Fitting a minibinder to a bacterial transcriptional regulator

How does a small protein cover a surface where oily side chains lie right beside charged ones? Burying a hydrophobic group is generally favorable, but burying a charge strips away its water, a cost that a suitable partner must repay. That was the problem posed by a largely helical site on the C-terminal region of a transcriptional regulator from Melghirimyces thermohalophilus.

The target sequence was: MNELIRGMKNKRLSEEKITDRDGNVVKPLPDLVYVFEHVANNESFYTVMLGPHGEQRLLFRLLEVFTDTLSERLSHTHLKPTVPKEILVHYAASAYLGVIVWWLKNGQPYPPEYMATQLTRLRLQHMNF

The starting binder, 90 residues long, was: NLEEEVEEALDEAEKEAKEEAKELPDKLRKTFLELLKDMREFAEKQAKKEIKEGKPEFVKSVIPFIQFFPFLASLVKLELIDPDDDDDDQ

Co-folded model of the target and the binder:
């Protein structure tokens, strides 16, 4: 029965239109959708790896991959962010990892696409810093 | 045996992920390969522990995840793919 109720809630959330500060519908970044869908499809593995029986070294390695990936992406842009790039990258990578861990620990309270859309919305807000 | 089946599947998936990673920039490739190594070691250790304890729930999840090792490398590549501003527009 909890599965049915959760399924109905997730359907409503997936139909919700999420907008930015200007009222434009936010389209989730495809990479974030993929990440959350992947984690959800492999919940048992990630729950063990990111939970109390996991190794802190793995969390550090994940953070390093996130930061290095974002750093490489920013190195190919002509953007001149007001925040130093290394601060921006570590902020975003840490936020992604922290949100994923929280989301898993709480039983995935929102569907993957909804999570990706909200994180995309937050990223757009940070780009306006 | 089941432990050997897990090891062989992890070896094959790791090999494919390393091949996918060859196109990454050098620093990122090294960082990714270290993650891959640590994830592979964790997956193998945890699977053997569960087989020994007779609780194969993690083992059931490892097999679908093995198909993901190459996608993990592809996911990193997707973050690097930018709809490039053509530098020839100078």

Every structure and outcome here was predicted by computer, and none was tested experimentally. Each trial made substitutions in the current lead, meaning the best binder so far. At the start, the binder met the target mainly through its second and third helices.

The first trial, Asp38Gln/Ala43Leu, scored below the starting design. In the binder's second helix, Asp38 had formed salt bridges with target Arg57 and Arg61, while Ala43 had grazed target Phe45. The variant could not be placed reliably, so its contacts were unknown. Removing a charge beside two arginines was a plausible cost, though the bulkier leucine might also have interfered.

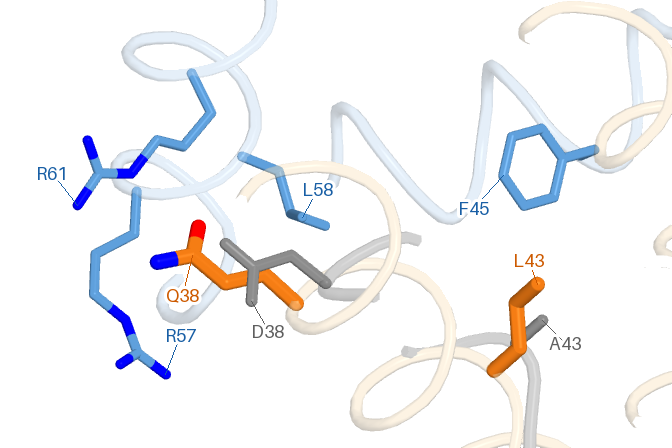
Asp38Gln/Ala43Leu, with old side chains gray, new ones orange, and target Phe45, Arg57, Leu58 and Arg61 blue. In every panel, a dashed line is a polar contact in that particular model; a bond that most other predictions lack is treated as absent in the text.

With Ala43Glu/Ser61Ile/Leu75Ala, computed binding went down. Leu75, in the binder's third helix, had rested against target Tyr34 and Val35, whereas alanine only brushed target Asp31. The new Glu43 lay against target Phe45, Ile61 made little contact, and the binder shifted. Both the lost hydrophobic contact and a carboxylate beside a nonpolar ring could have hurt.

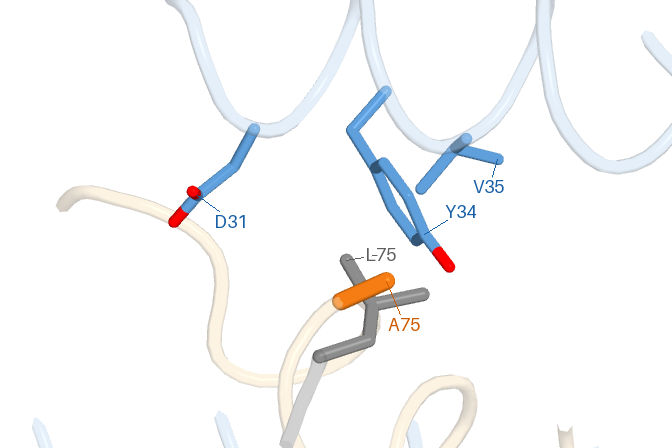
Leu75Ala beside target Asp31, Tyr34 and Val35.

Thr31Arg/Ser61Met also scored below the starting design. Binder Thr31 had touched target Glu64 and Val65 and hydrogen-bonded to target Asp68. Arginine formed salt bridges with both acids but left the valine, while Met61 reached target Ser44 and Val48. These contacts looked reasonable and did not readily explain the decline.

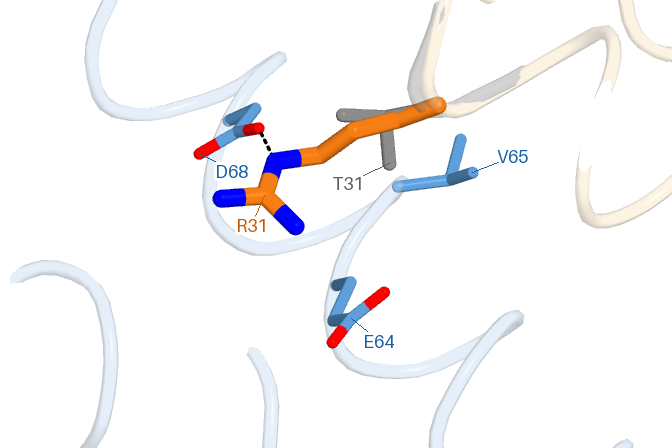
Thr31Arg with target Glu64, Val65 and Asp68.

Phe65Met/Leu78Lys left computed binding about the same. Methionine kept the phenylalanine's contact with target Phe45 and added target Tyr46, suggesting that a flexible hydrophobic chain could stand in for the ring. Neither residue at binder position 78 touched the target consistently. The starting design remained the current lead.

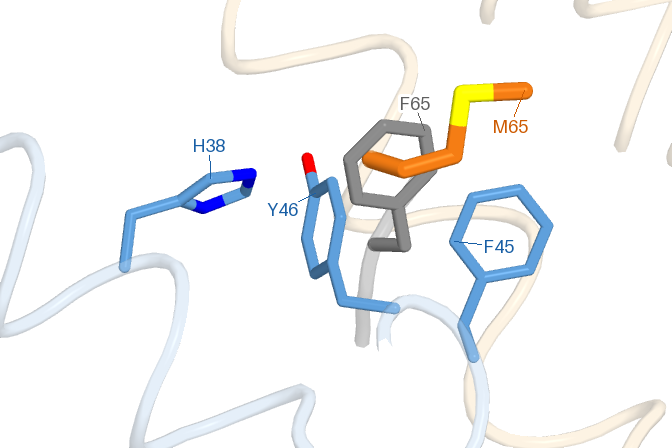
Phe65Met near target His38, Phe45 and Tyr46, with the old binder overlaid on the new pose.

Next came Gln67Glu/Glu79Leu/Leu80Ala, which scored above the current lead. Binder Glu79 had sat close to target Asp31, one negative charge against another. Leucine removed that pairing, and its backbone hydrogen-bonded to target Arg73. Ala80 retained the contact with target Glu72 and added target Thr69, while Glu67 only skimmed target Tyr34. Relief of repulsion was a likely contributor, although no substitution was tested alone. All three were carried forward.

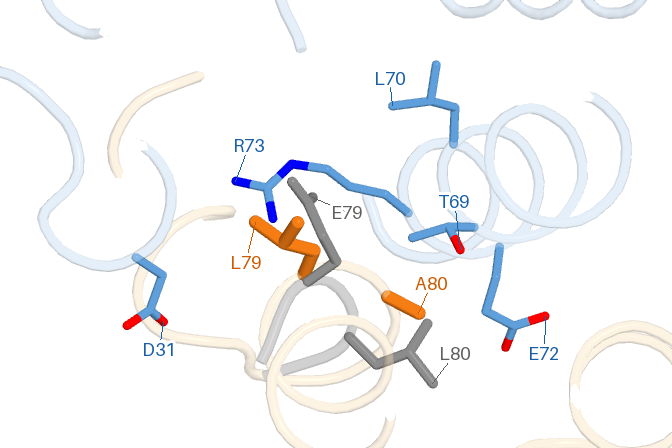
Glu79Leu/Leu80Ala among target Asp31, Thr69, Glu72 and Arg73.

Leu35Ser/Phe68Leu/Asp86Tyr sent computed binding far down. Binder Leu35 had nestled against target Arg61, Leu62 and Val65, and binder Phe68 against target Tyr34, Val35 and His38. Asp86, in a binder loop, had no lasting partner. No dependable arrangement emerged for the variant, possibly because two hydrophobic contacts had been cut back at once.

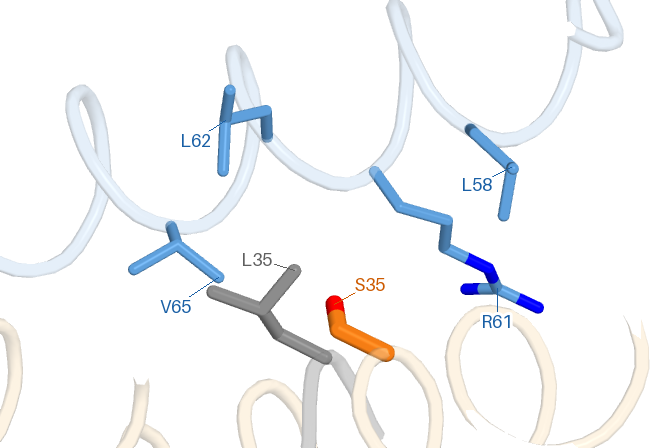
Leu35Ser with target Leu58, Arg61, Leu62 and Val65.

Pro25Asp/Pro64Ile/Ala80Gly scored far below the current lead. Ile64 kept the proline's partners, target Asn42, Phe45 and Tyr46. However, Asp25 in a binder loop scarcely reached target Glu72, where proline had rested, and Gly80 let go of target Thr69 and Glu72. The binder moved and lost its hydrogen bond to target Arg73. Loosening this edge may have outweighed the contacts gained elsewhere.

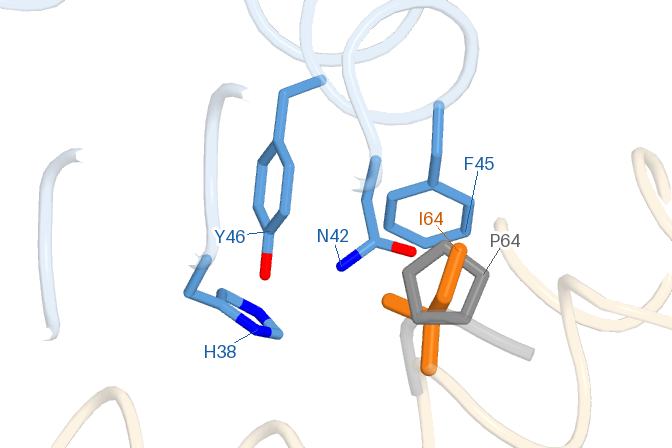
Pro64Ile near target His38, Asn42, Phe45 and Tyr46.

With Leu35Tyr/Pro64Gly, computed binding went down steeply. Tyrosine met the same target residues as leucine, but binder Lys27 lost its salt bridge to target Asp68, and binder Glu34 no longer lay against target Arg61. Glycine gave up most of the proline's packing. The larger, more polar tyrosine may have disturbed its neighbors along the second helix.

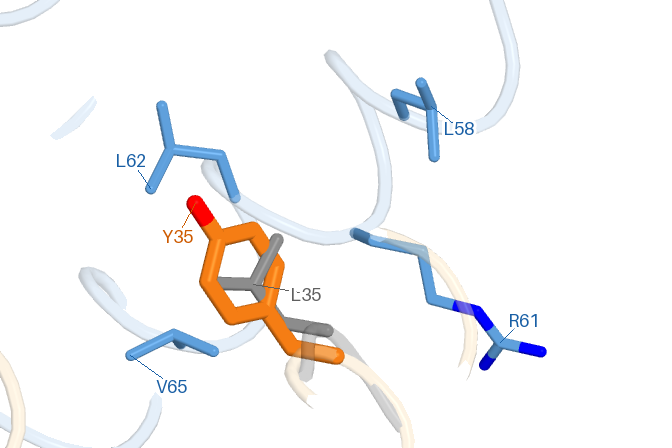
Leu35Tyr beside target Leu58, Arg61, Leu62 and Val65.

Thr31Arg/Leu35Tyr likewise scored far below the current lead. Arg31 bridged target Glu64 and Asp68, but Tyr35 missed target Leu62, which leucine had reached. The same neighboring contacts disappeared, along with the packing of binder Asp38 against target Arg57. Two large declines sharing the tyrosine suggested a poor fit at position 35, though neither isolated it.

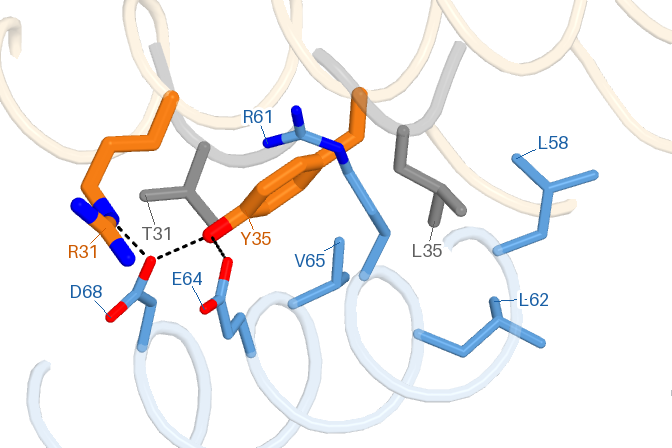
Thr31Arg/Leu35Tyr with target Arg61, Leu62, Glu64, Val65 and Asp68.

Phe65Tyr/Leu78Lys scored about level with the current lead and was not kept. In this background, neither ring at binder position 65 engaged the target steadily. Lys78 turned a glancing contact with target Asp31 into a salt bridge, with no evident net benefit. Exposed ion pairs often contribute little because water competes for both partners.

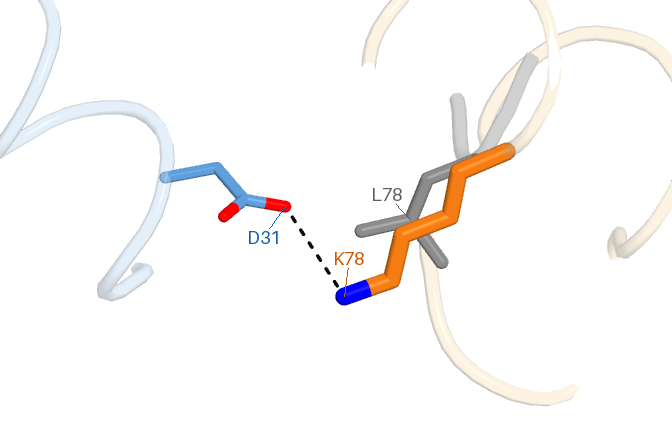
Leu78Lys and target Asp31.

After Phe71Val/Leu78Lys/Ala80Asp, computed binding went down sharply. Binder Ala80 had fitted against target Thr69 and Glu72, and aspartate put a negative charge beside that glutamate. The binder shifted, its position 71 moved from target Tyr34 to His38, and Lys78 lay against the tyrosine without forming a salt bridge. Repulsion and the missing aromatic ring were both plausible causes.

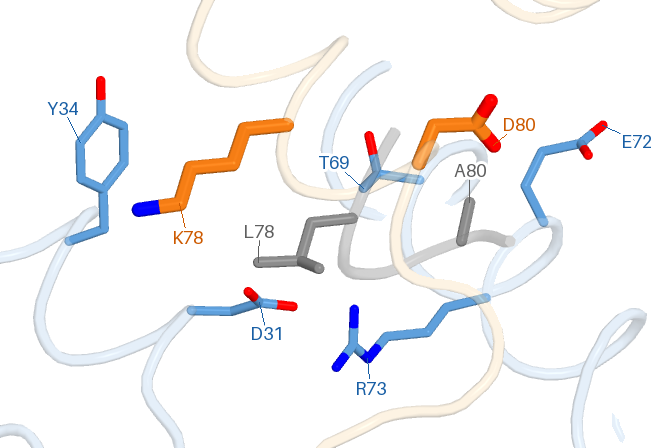
Leu78Lys/Ala80Asp among target Asp31, Tyr34, Thr69, Glu72 and Arg73.

Leu28Ile/Phe42Tyr/Phe71Val scored far below the current lead. Binder Phe42 had covered target Phe45, Val48, Met49 and Leu58. Tyrosine kept only the leucine and met target Glu55, perhaps because its hydroxyl was ill suited to the oily patch. Val71 hardly reached target Tyr34, where the ring had rested. Ile28 kept its partners and added target Glu72, which binder Ala80 lost.

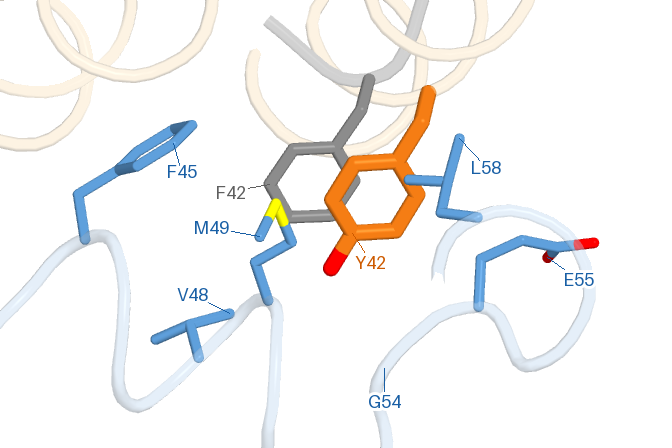
Phe42Tyr with target Phe45, Val48, Met49, Glu55 and Leu58.

Glu34Trp/Ile63Leu/Phe68His made little difference to computed binding, so the current lead stayed. Trp34 lay against target Arg61 without the glutamate's salt bridge, and Leu63 lost a faint contact with target Asn42. His68 exchanged packing against target Tyr34, Val35 and His38 for a hydrogen bond to that asparagine. The new polar contact might have offset the losses.

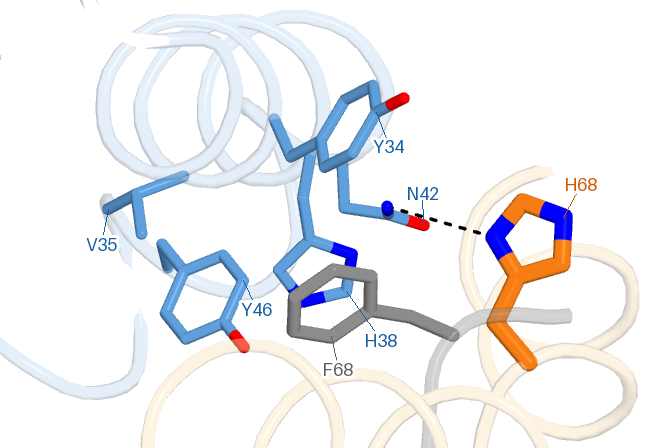
Phe68His near target Tyr34, Val35, His38 and Asn42.

With Met39Ser/Leu78Lys, computed binding went up. Binder Met39 had leaned on target Met49 and Leu58, whereas serine just grazed the leucine. Lys78 formed a salt bridge with target Asp31, and binder Ser61 settled against target Phe45. Because Lys78 had appeared in two neutral trials, the serine probably mattered, perhaps by giving its neighbors room, though its own contacts did not explain a gain. Both substitutions entered the current lead.

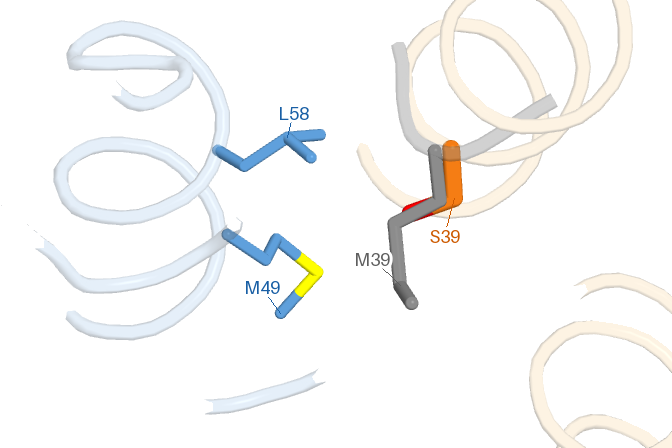
Met39Ser beside target Met49 and Leu58.

Phe42Val/Pro64Gly scored below this new lead. Binder Phe42 had spanned target Phe45, Met49, Glu55 and Leu58, but valine reached only the last. Binder position 64 made light contact before and after. The pose shifted, drawing binder Phe68 from target Val35 and His38 toward Phe45 and Tyr46. Valine was probably too small to cover the patch.

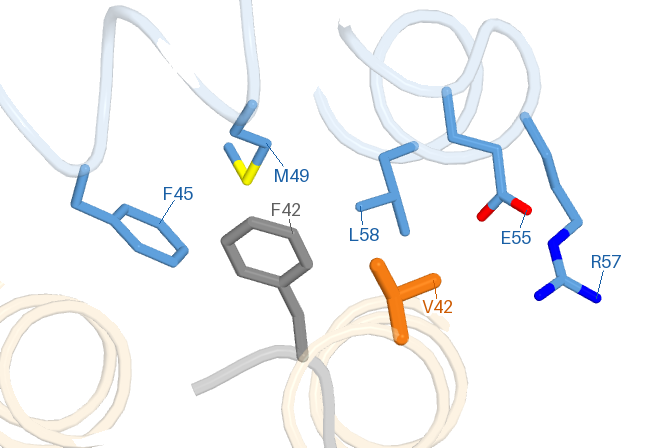
Phe42Val with target Phe45, Met49, Glu55 and Leu58.

Leu28Ala/Glu34Lys/Phe65Val brought computed binding down by a wide margin. Ala28 retained only a trace of the leucine's packing against target Asp68 and Thr69. Lys34 replaced a salt bridge to target Arg61 with a pairing of positive charges. Binder Phe65 by then touched target Phe45, Tyr46 and Met49, and valine lost the methionine. Any of the three could have contributed.

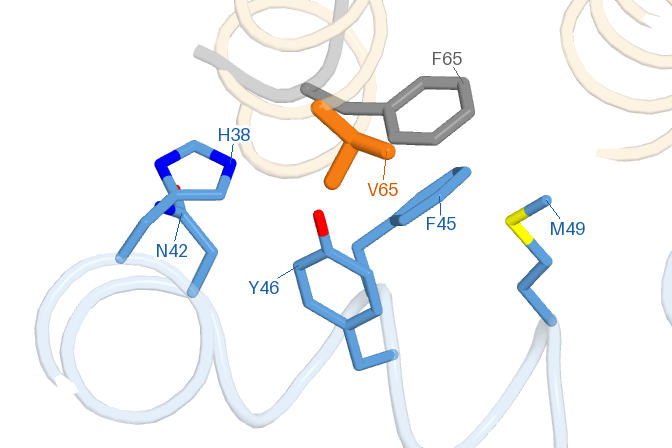
Phe65Val near target Phe45, Tyr46 and Met49.

Thr31Arg/Pro64Gly scored roughly even with the current lead and was set aside. Arginine again traded the threonine's contact with target Val65 for salt bridges to target Glu64 and Asp68. Glycine, like proline, only brushed target His38 and Asn42. Each substitution had earlier accompanied Leu35Tyr, so their tolerance here strengthened the case against that tyrosine, although the background had changed.

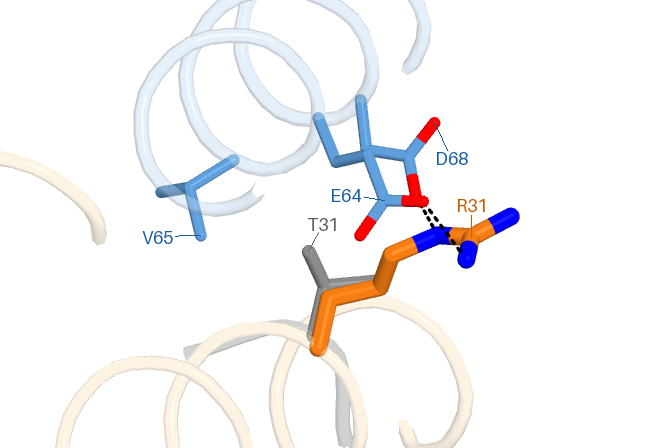
Thr31Arg beside target Glu64, Val65 and Asp68.

With Phe65Leu/Phe71Tyr/Ile81Val, computed binding went down. Leu65 lost steady contact with target Phe45, Tyr46 and Met49. Tyr71 only skimmed target Tyr34, whereas phenylalanine had rested on it and on target Asp31. Val81 lost target Glu72 and scarcely reached target His76. Thinner packing along the third helix was the likely explanation.

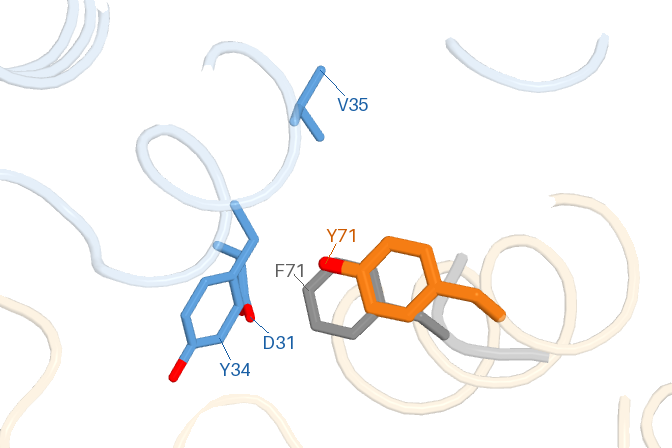
Phe71Tyr with target Asp31, Tyr34 and Val35.

Pro64Phe/Phe71Leu/Leu75Met scored far below the current lead. Phe64 pressed against target Asn42 and Phe45, and Met75 against target Tyr34 and Val35, both replacing faint contacts. Yet Leu71 largely withdrew from target Asp31 and Tyr34, binder Phe42 lost target Phe45, and binder Phe68 lost target Val35. The new contacts may have displaced more useful ones.

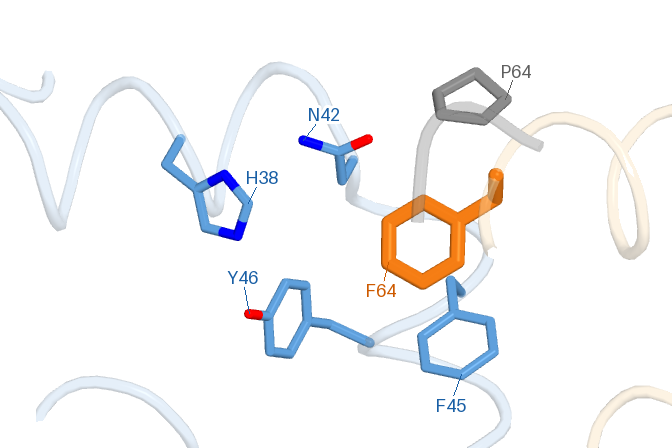
Pro64Phe among target His38, Asn42, Phe45 and Tyr46.

The best design overall came from the fourteenth trial. It carried Met39Ser/Gln67Glu/Leu78Lys/Glu79Leu/Leu80Ala and scored far above the start, with a confidently predicted interface.

Its sequence was: NLEEEVEEALDEAEKEAKEEAKELPDKLRKTFLELLKDSREFAEKQAKKEIKEGKPEFVKSVIPFIEFFPFLASLVKKLAIDPDDDDDDQ

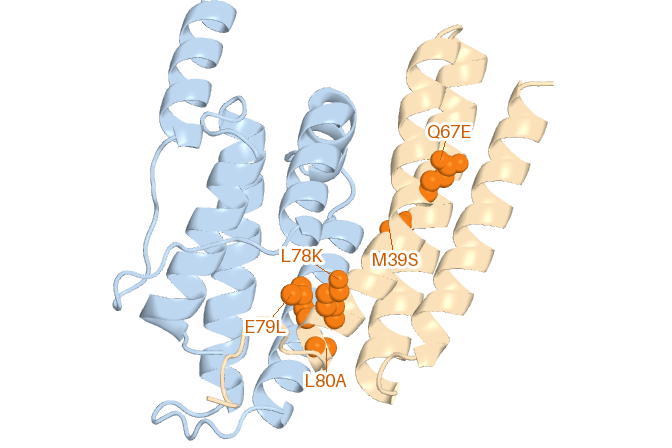
The final complex, with the target pale blue, the binder pale orange, and side chains that differ from the start as orange spheres.

So what did this target want from a binder? Since substitutions always came in groups, the lessons for single positions were inferences. Along the second helix, the predictions favored leucine at 35 against target Leu62 and Val65, and phenylalanine at 42 over target Phe45, Met49 and Leu58, with a small serine at 39 between them. They also favored keeping Leu28 against target Asp68 and Thr69, and Asp38 facing target Arg57 and Arg61.

Along the third helix, they favored phenylalanine at 71 against target Tyr34 and, once Ser39 was present, phenylalanine at 65. Near its end, the preferred combination was Lys78 beside target Asp31, an uncharged Leu79 and a compact Ala80, the last two hydrogen-bonding through their backbones to target Arg73. Binder positions 31, 34 and 68 allowed some latitude, accepting arginine, tryptophan and histidine respectively in particular combinations.

The predictions disfavored designs that put acids at binder positions 79 or 80 near the target's carboxylates, or lysine at 34 beside its arginine. They also disfavored every design that replaced the hydrophobic residue at 35, 42 or 71, whether with a smaller side chain or with tyrosine.